Interviewer: The target is the bacterial ribosomal RNA large subunit methyltransferase H: MKTKLLMIGKTRESFIETGYGLYKNRINHYLPFEDQTISGLKKNKSLSPSEIKTLEGELILKSLKNQDTVILLDEKGKSYNSTEFAGFIQNKMNLGTRQLIFVIGGAYGFSPNVYQRADHQLSLSKMTFSHQIIRLIFMEQFYRAMTILRSEPYHNR

The starting minibinder is: NDDDDDGDDEEEERRAALRELRHMRMFLRYLVSQANDPEQGLSPALRRELREPIVQLARLIRDHLQEHGLYLGTPEDREDEEIERYYERQLQ

Modelled complex:
Amino acid sequence: MKTKLLMIGKTRESFIETGYGLYKNRINHYLPFEDQTISGLKKNKSLSPSEIKTLEGELILKSLKNQDTVILLDEKGKSYNSTEFAGFIQNKMNLGTRQLIFVIGGAYGFSPNVYQRADHQLSLSKMTFSHQIIRLIFMEQFYRAMTILRSEPYHNR
Amino acid sequence: NDDDDDGDDEEEERRAALRELRHMRMFLRYLVSQANDPEQGLSPALRRELREPIVQLARLIRDHLQEHGLYLGTPEDREDEEIERYYERQLQ
Repeated sequence: MKTKLLMIGKTRESFIETGYGLYKNRINHYLPFEDQTISGLKKNKSLSPSEIKTLEGELILKSLKNQDTVILLDEKGKSYNSTEFAGFIQNKMNLGTRQLIFVIGGAYGFSPNVYQRADHQLSLSKMTFSHQIIRLIFMEQFYRAMTILRSEPYHNR
Repeated sequence: NDDDDDGDDEEEERRAALRELRHMRMFLRYLVSQANDPEQGLSPALRRELREPIVQLARLIRDHLQEHGLYLGTPEDREDEEIERYYERQLQ
């Protein structure tokens, strides 16, 4: 199974970039993992939040294939603890999922068309985080899920 | 957004340093909460995995406060130090 994190806009903070790179290297020891950053729209005073969401949504959808299993990282999504998230990943591997794509939206969230395309919506924390720190939270959670799946005594119950 | 404030480099640097500090603290508190949440079901090996980034991030916050002259001895500053000391002892 291939895995991908799709993001809107570049990472802006040094400690996030450093921590992100560390977890990315660790995750690649378990599963093929790549990231993709869609260039954010220039902030334009003539564009409403709704118009920005629609345009970002079009860019997201253009990056997706029909065969992709698409997961939105959304604070209104289903809440998972570490064991439940590990189980979710294992289930997708057992189903023969070819590519699993996680999506972090822009500051205004996702368009209705992105929600309609998505297969799942997950919340990895009950705390509200910025879209910058969510990148690092996701990478830590995903790495932790991979280590849980390799912990033989815990998973063999 | 045209409030990209590059008119005062010192003020812009201070705002960036404070924003980064806030994000570092959010991630530190997140990691500590995960390490102490019994519903996560972490094995001893996985709990050790979380302690290392907790210590490294607490050290990074301490260095960031020193580099930017932001240490004021607030309850938040002292909490960062206590987290560092507590988890350093657990790694020994």

Designer: All structures and binding effects here are predictions rather than measurements, and could be mistaken.

Interviewer: What happens when the binder takes P to D at position 53 and R to K at position 62?

Designer: Predicted affinity is higher, so this mutant becomes the parent sequence. In the binder's second helix, P53 only grazes the target's Y23, whereas D53 forms a salt bridge with the target's R26. Position 62 makes no lasting contact either way, so the new charge pair is the likelier cause.

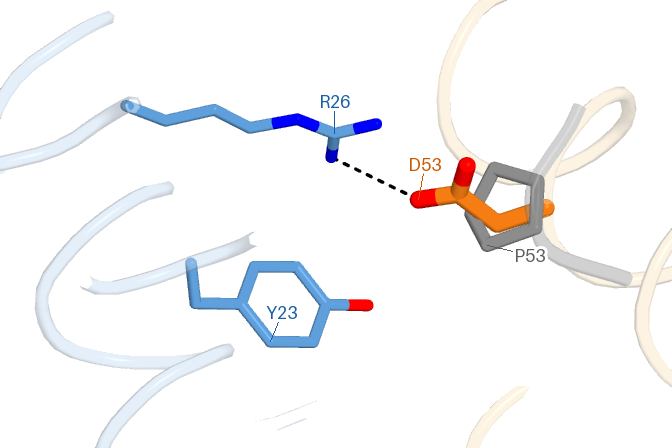
P to D at position 53 beside Y23 and R26, with the old side chain gray, the new one orange and target residues blue. In every panel, a dashed line is a polar contact in that particular model; a bond that most other predictions lack is treated as absent in the text.

Interviewer: And E to K at position 20 with F to L at position 27?

Designer: That is expected to hurt badly, and no reliable bound structure emerges. Both sit in the first helix. The parent's E20 hydrogen-bonds to the target's S14 and F15 backbone, while F27 nestles among the target's F15, Y23, L136, I137 and E140. Either loss could be responsible.

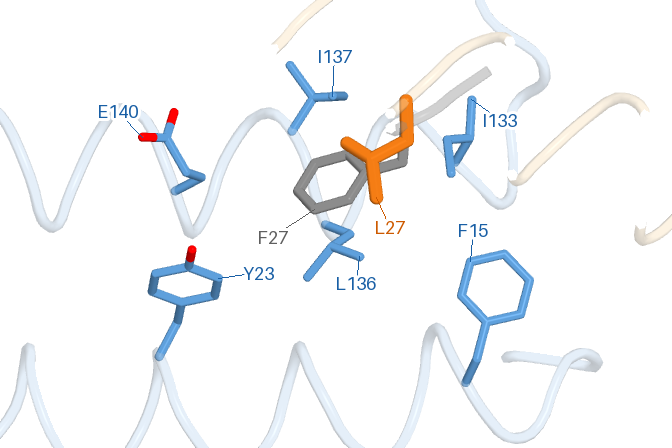
F to L at position 27, with the target's F15, Y23, L136 and I137.

Interviewer: What about F to H at position 27 and L to K at position 46?

Designer: The mutant is predicted to bind worse. H27 keeps most of the old contacts and hydrogen-bonds to the target's Y23, but a polar ring may suit this greasy patch less well. In the second helix, K46 reaches the target's Y143 but gives up leucine's packing against R144 and I148.

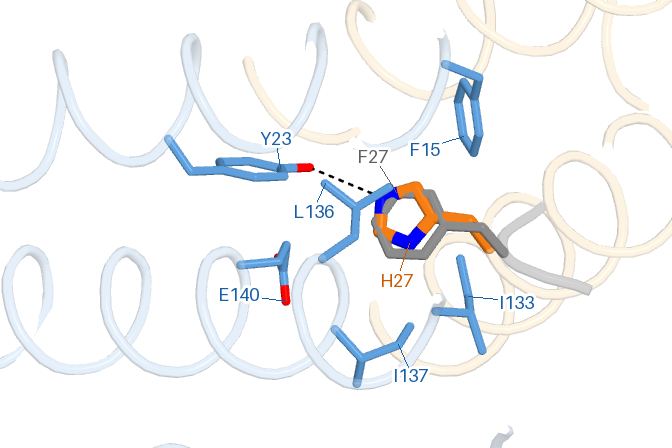
F to H at position 27, with the target's Y23, L136 and I137.

Interviewer: Suppose we take M to R at position 24 and M to F at position 26.

Designer: The predicted effect is strongly negative, which the contacts don't explain. R24 still lies against the target's F15, and F26 spreads from the target's F129 to M127, I133 and I137. Charge beside a hydrophobic ring, or crowding, might be the cost.

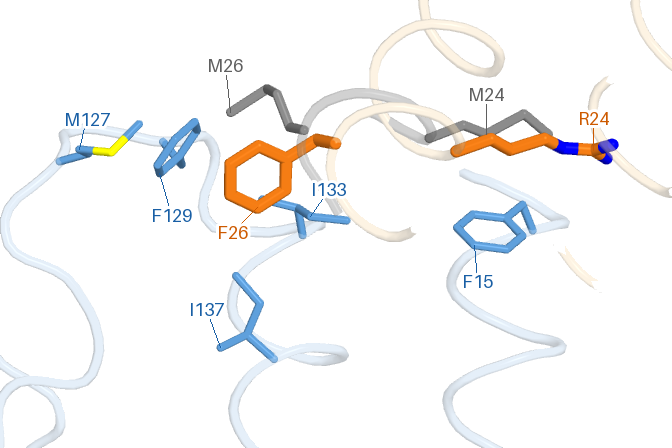
M to R at position 24 and M to F at position 26, near the target's F15 and F129.

Interviewer: How about E to Y at position 20, Q to N at position 34 and Q to L at position 40?

Designer: Predicted affinity is lower. Y20 preserves glutamate's contacts, but the shorter N34 bonds to the target's E140 instead of R144. In the binder's loop, L40 cannot make glutamine's hydrogen bonds to the target's S82. Those changes may share the blame.

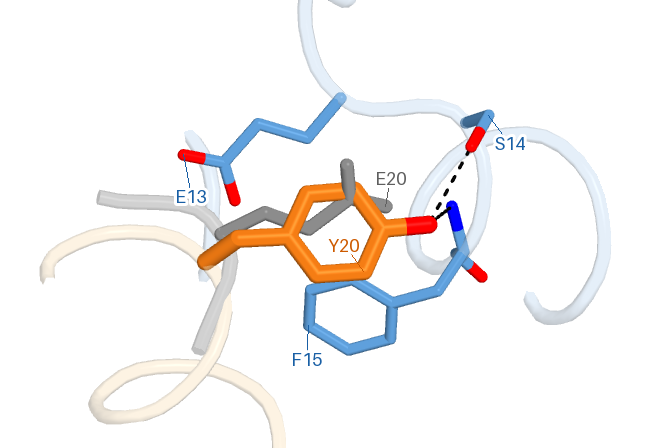
E to Y at position 20, with the target's E13, S14 and F15.

Interviewer: What of H to W at position 23, M to S at position 26 and E to W at position 49?

Designer: Predicted binding is about the same, and the parent stays. W23 keeps a hydrogen bond to the target's E13 and adds packing around I16 and I133, while little S26 loses the target's F129. W49 leaves the target's Y143 for E152 through H155. Gains and losses may cancel.

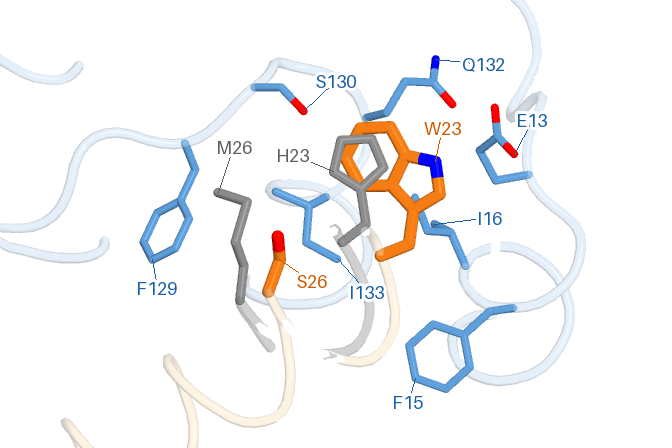
H to W at position 23 and M to S at position 26, near the target's E13, F129 and I133.

Interviewer: And E to Y at position 49 with D to P at position 53?

Designer: This is expected to be a weaker binder. Neither new residue holds steadily onto the target, so E49's hydrogen bond to its Y143 and D53's salt bridge to its R26 both disappear.

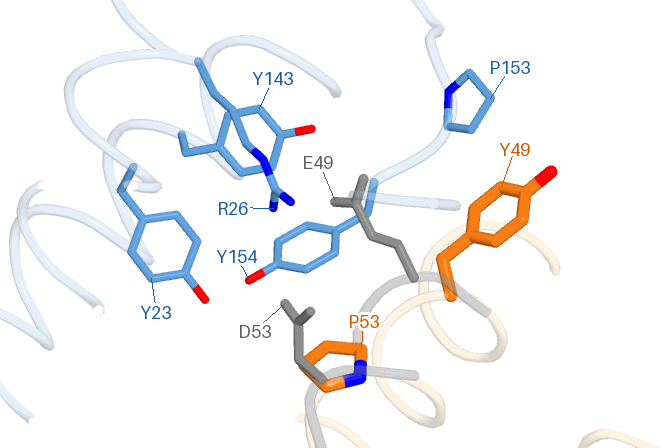
E to Y at position 49 and D to P at position 53, near the target's R26 and Y143.

Interviewer: What comes of E to M at position 20, H to R at position 23 and M to Q at position 24?

Designer: Together they are expected to hurt. R23 gains a salt bridge to the target's E13, and Q24 still touches the target's F15. But M20 loses the hydrogen bonds to the target's S14 and F15 backbone, which perhaps outweighs the gain.

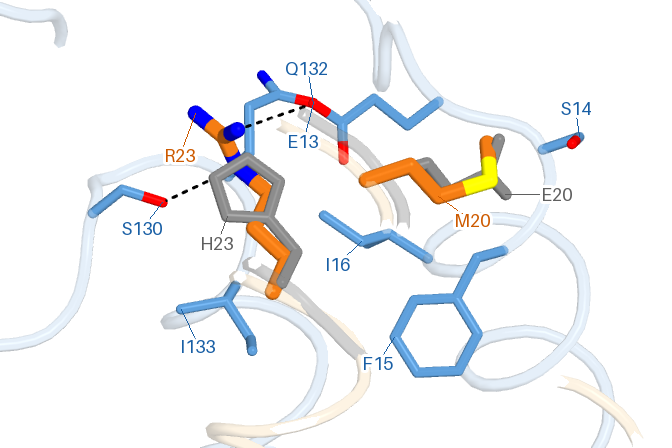
E to M at position 20 and H to R at position 23, near the target's E13, S14 and F15.

Interviewer: Consider Y to I at position 30, Q to K at position 34 and Q to E at position 40.

Designer: The mutant is predicted to bind better, and all three swaps enter the parent sequence. I30 keeps packing against the target's I137 but drops tyrosine's hydrogen bonds, including one to E140. K34 now forms a salt bridge with that glutamate, while E40 only brushes the target's S82. The binder's E49 also pairs with the target's R26. Better charge matching may explain it, though no swap is isolated.

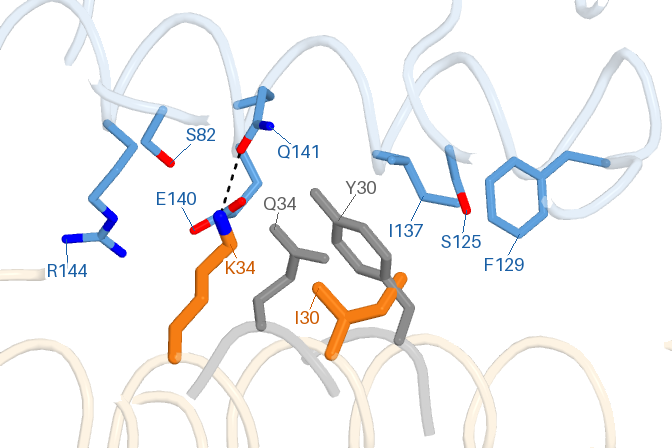
Y to I at position 30 and Q to K at position 34, near the target's I137, E140 and R144.

Interviewer: What about M to I at position 24 and E to M at position 49?

Designer: Predicted affinity is much lower. I24 still meets the target's F15, but uncharged M49 loses both the salt bridge to the target's R26 and the hydrogen bond to Y143. That seems the likelier cause, although isoleucine's branching could contribute.

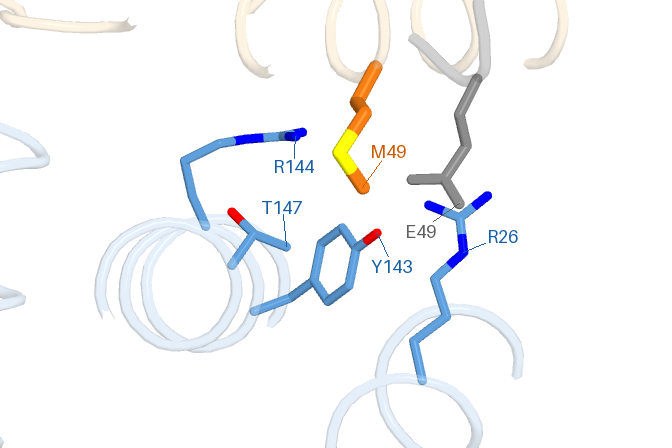
E to M at position 49, with the target's R26 and Y143.

Interviewer: And E to L at position 49 with D to I at position 53?

Designer: This is expected to be a far weaker binder, with no trustworthy placement on the target. Both acids that pair with the target's R26 become hydrophobic, presumably leaving that charge without a partner.

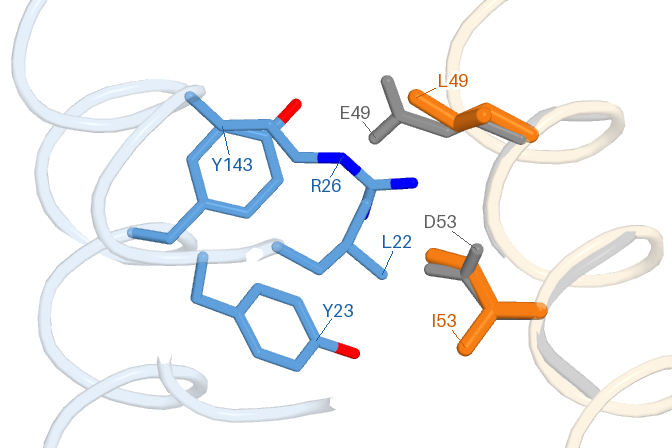
E to L at position 49 and D to I at position 53, overlaid on the parent's pose near the target's R26 and Y143.

Interviewer: How do E to D at position 20 and E to Q at position 49 fare?

Designer: The predicted effect is negative. The shorter D20 loses its hold on the target's F15 yet remains near the like-charged E13. Q49 keeps the hydrogen bond to the target's Y143 but not the salt bridge to R26. Reach and charge may both matter.

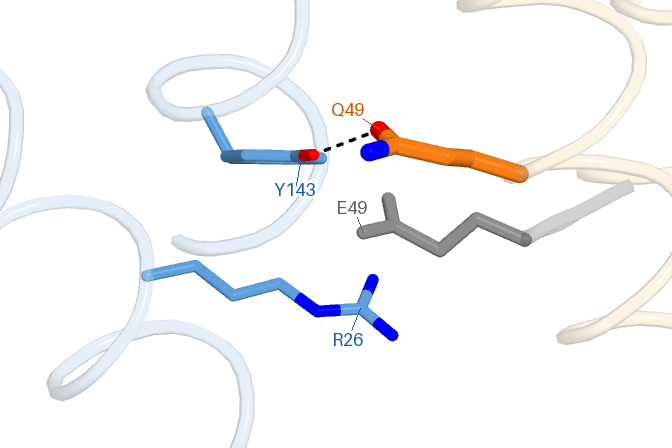
E to Q at position 49, with the target's R26 and Y143.

Interviewer: Take L to Q at position 46 and D to Q at position 53.

Designer: Predicted affinity is essentially unchanged, so neither is kept. Q46 adds hydrogen bonding to the target's T147. Q53 loses the bridge to the target's R26 but bonds to Y23 and R144. New hydrogen bonds may compensate for the missing charge.

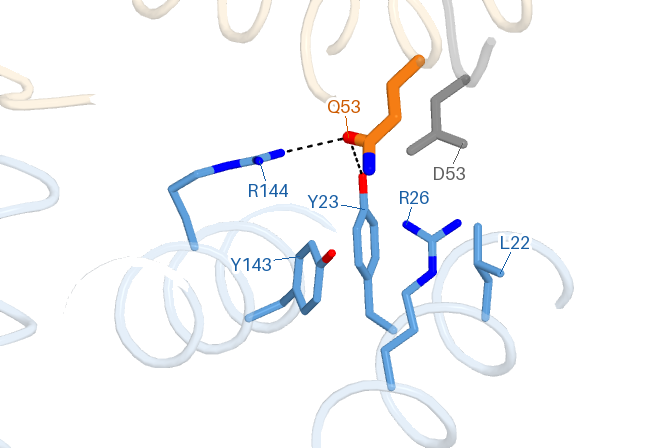
D to Q at position 53, with the target's Y23, R26 and R144.

Interviewer: What about F to L at position 27 with E to Q at position 40?

Designer: The mutant is predicted to bind worse. Q40 regains a hydrogen bond to the target's S82, but L27, while touching the target's F15, loses Y23 and I137. Leucine probably fills this patch less fully than phenylalanine.

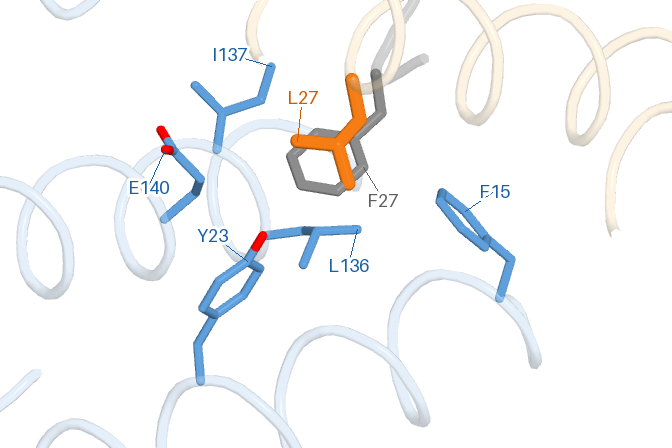
F to L at position 27, with the target's F15, Y23 and I137.

Interviewer: And F to W at position 27 with D to Y at position 53?

Designer: That is expected to hurt severely, and no dependable complex is predicted. Tryptophan may be too bulky for F27's site, and tyrosine cannot reproduce D53's salt bridge to the target's R26.

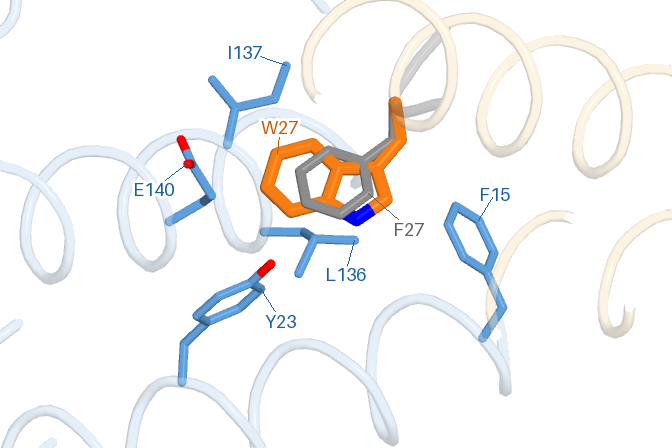
F to W at position 27, overlaid on the parent's pose near the target's Y23, L136 and I137.

Interviewer: What happens with L to Y at position 50 and L to T at position 57?

Designer: These second-helix swaps are expected to help, and both join the parent sequence. L50 hardly reaches the target's R144, whereas Y50 lies against it and hydrogen-bonds to the target's E140. The binder's E40 also gains a salt bridge to R144. T57 touches the target's F15 as leucine does, so tyrosine's reach and hydroxyl look like the main contribution.

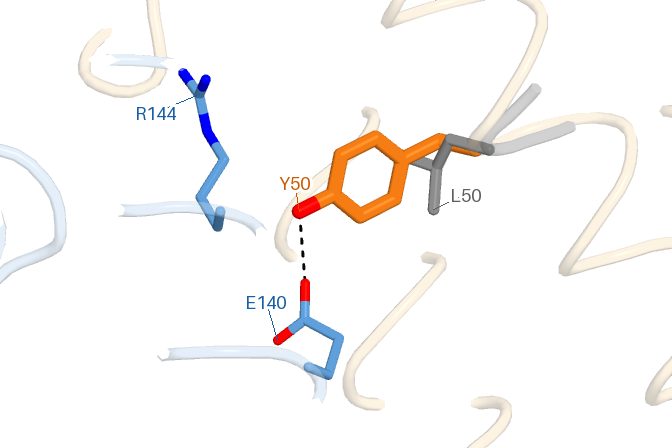
L to Y at position 50, with the target's E140 and R144.

Interviewer: How about E to D at position 49 and L to I at position 65?

Designer: Predicted affinity is lower. Neither residue at position 65 holds the target. D49 keeps the bond to the target's Y143 but pairs with R144 instead of R26, and the binder's E40 loses R144. Aspartate may be too short to bridge to R26 from here.

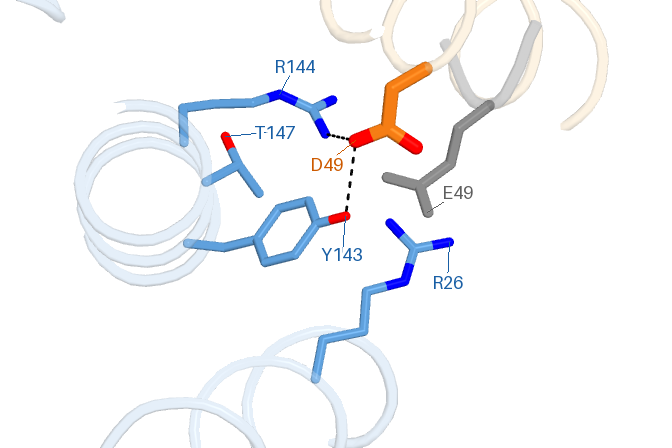
E to D at position 49, with the target's R26, Y143 and R144.

Interviewer: And E to A at position 39 with E to D at position 49?

Designer: The predicted effect is negative. The loop's A39 gains a backbone hydrogen bond to the target's N81, where E39 has no stable contact. But D49 loses the target's R26 and Y143 and only skims R144, again suggesting that length matters.

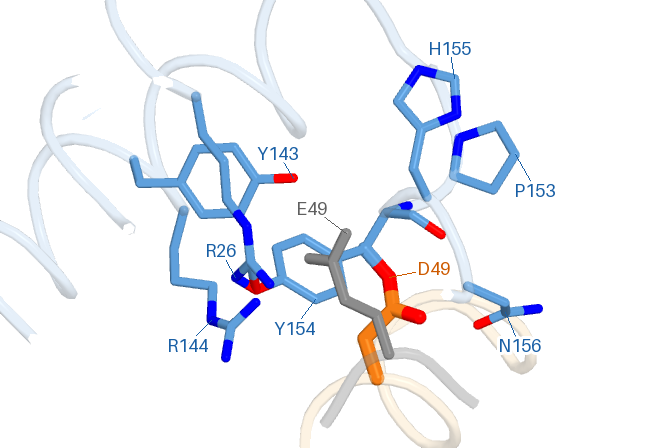
E to D at position 49, with the target's R26, Y143 and R144.

Interviewer: Which design comes out best overall?

Designer: The one carrying I30, K34, E40, Y50, D53, T57 and K62, which is predicted to bind far better than the start: NDDDDDGDDEEEERRAALRELRHMRMFLRILVSKANDPEEGLSPALRREYREDIVQTARLIKDHLQEHGLYLGTPEDREDEEIERYYERQLQ

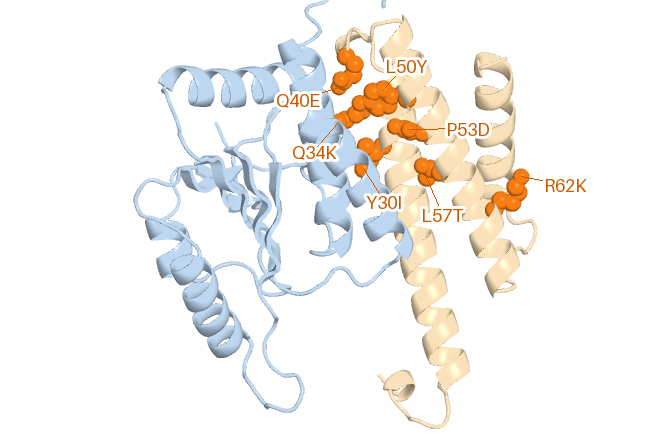
The final complex, with the target pale blue, the binder pale orange and side chains changed from the start as orange spheres.

Interviewer: So what does this target want from a binder?

Designer: The predictions favor a hydrophobic core ringed by matched polar groups, though the swaps come in combinations, so individual roles are inferred. The binder's F27 fills the patch around the target's Y23, L136 and I137, flanked by M24, M26 and I30. The binder's E20 hydrogen-bonds to the target's S14 and F15 backbone, and H23 to its E13.

The target's R26 is well served by a long acid at position 49 and aspartate at position 53, although glutamine at 53 appears tolerable alongside Q46. The target's E140 suits the binder's K34 and Y50, and its R144 suits the binder's Y50 and E40.

The predictions argue against resizing F27 or making it polar, shortening E20 or E49, and putting hydrophobic residues in place of both acids facing the target's R26. Extra contacts alone don't guarantee higher predicted affinity.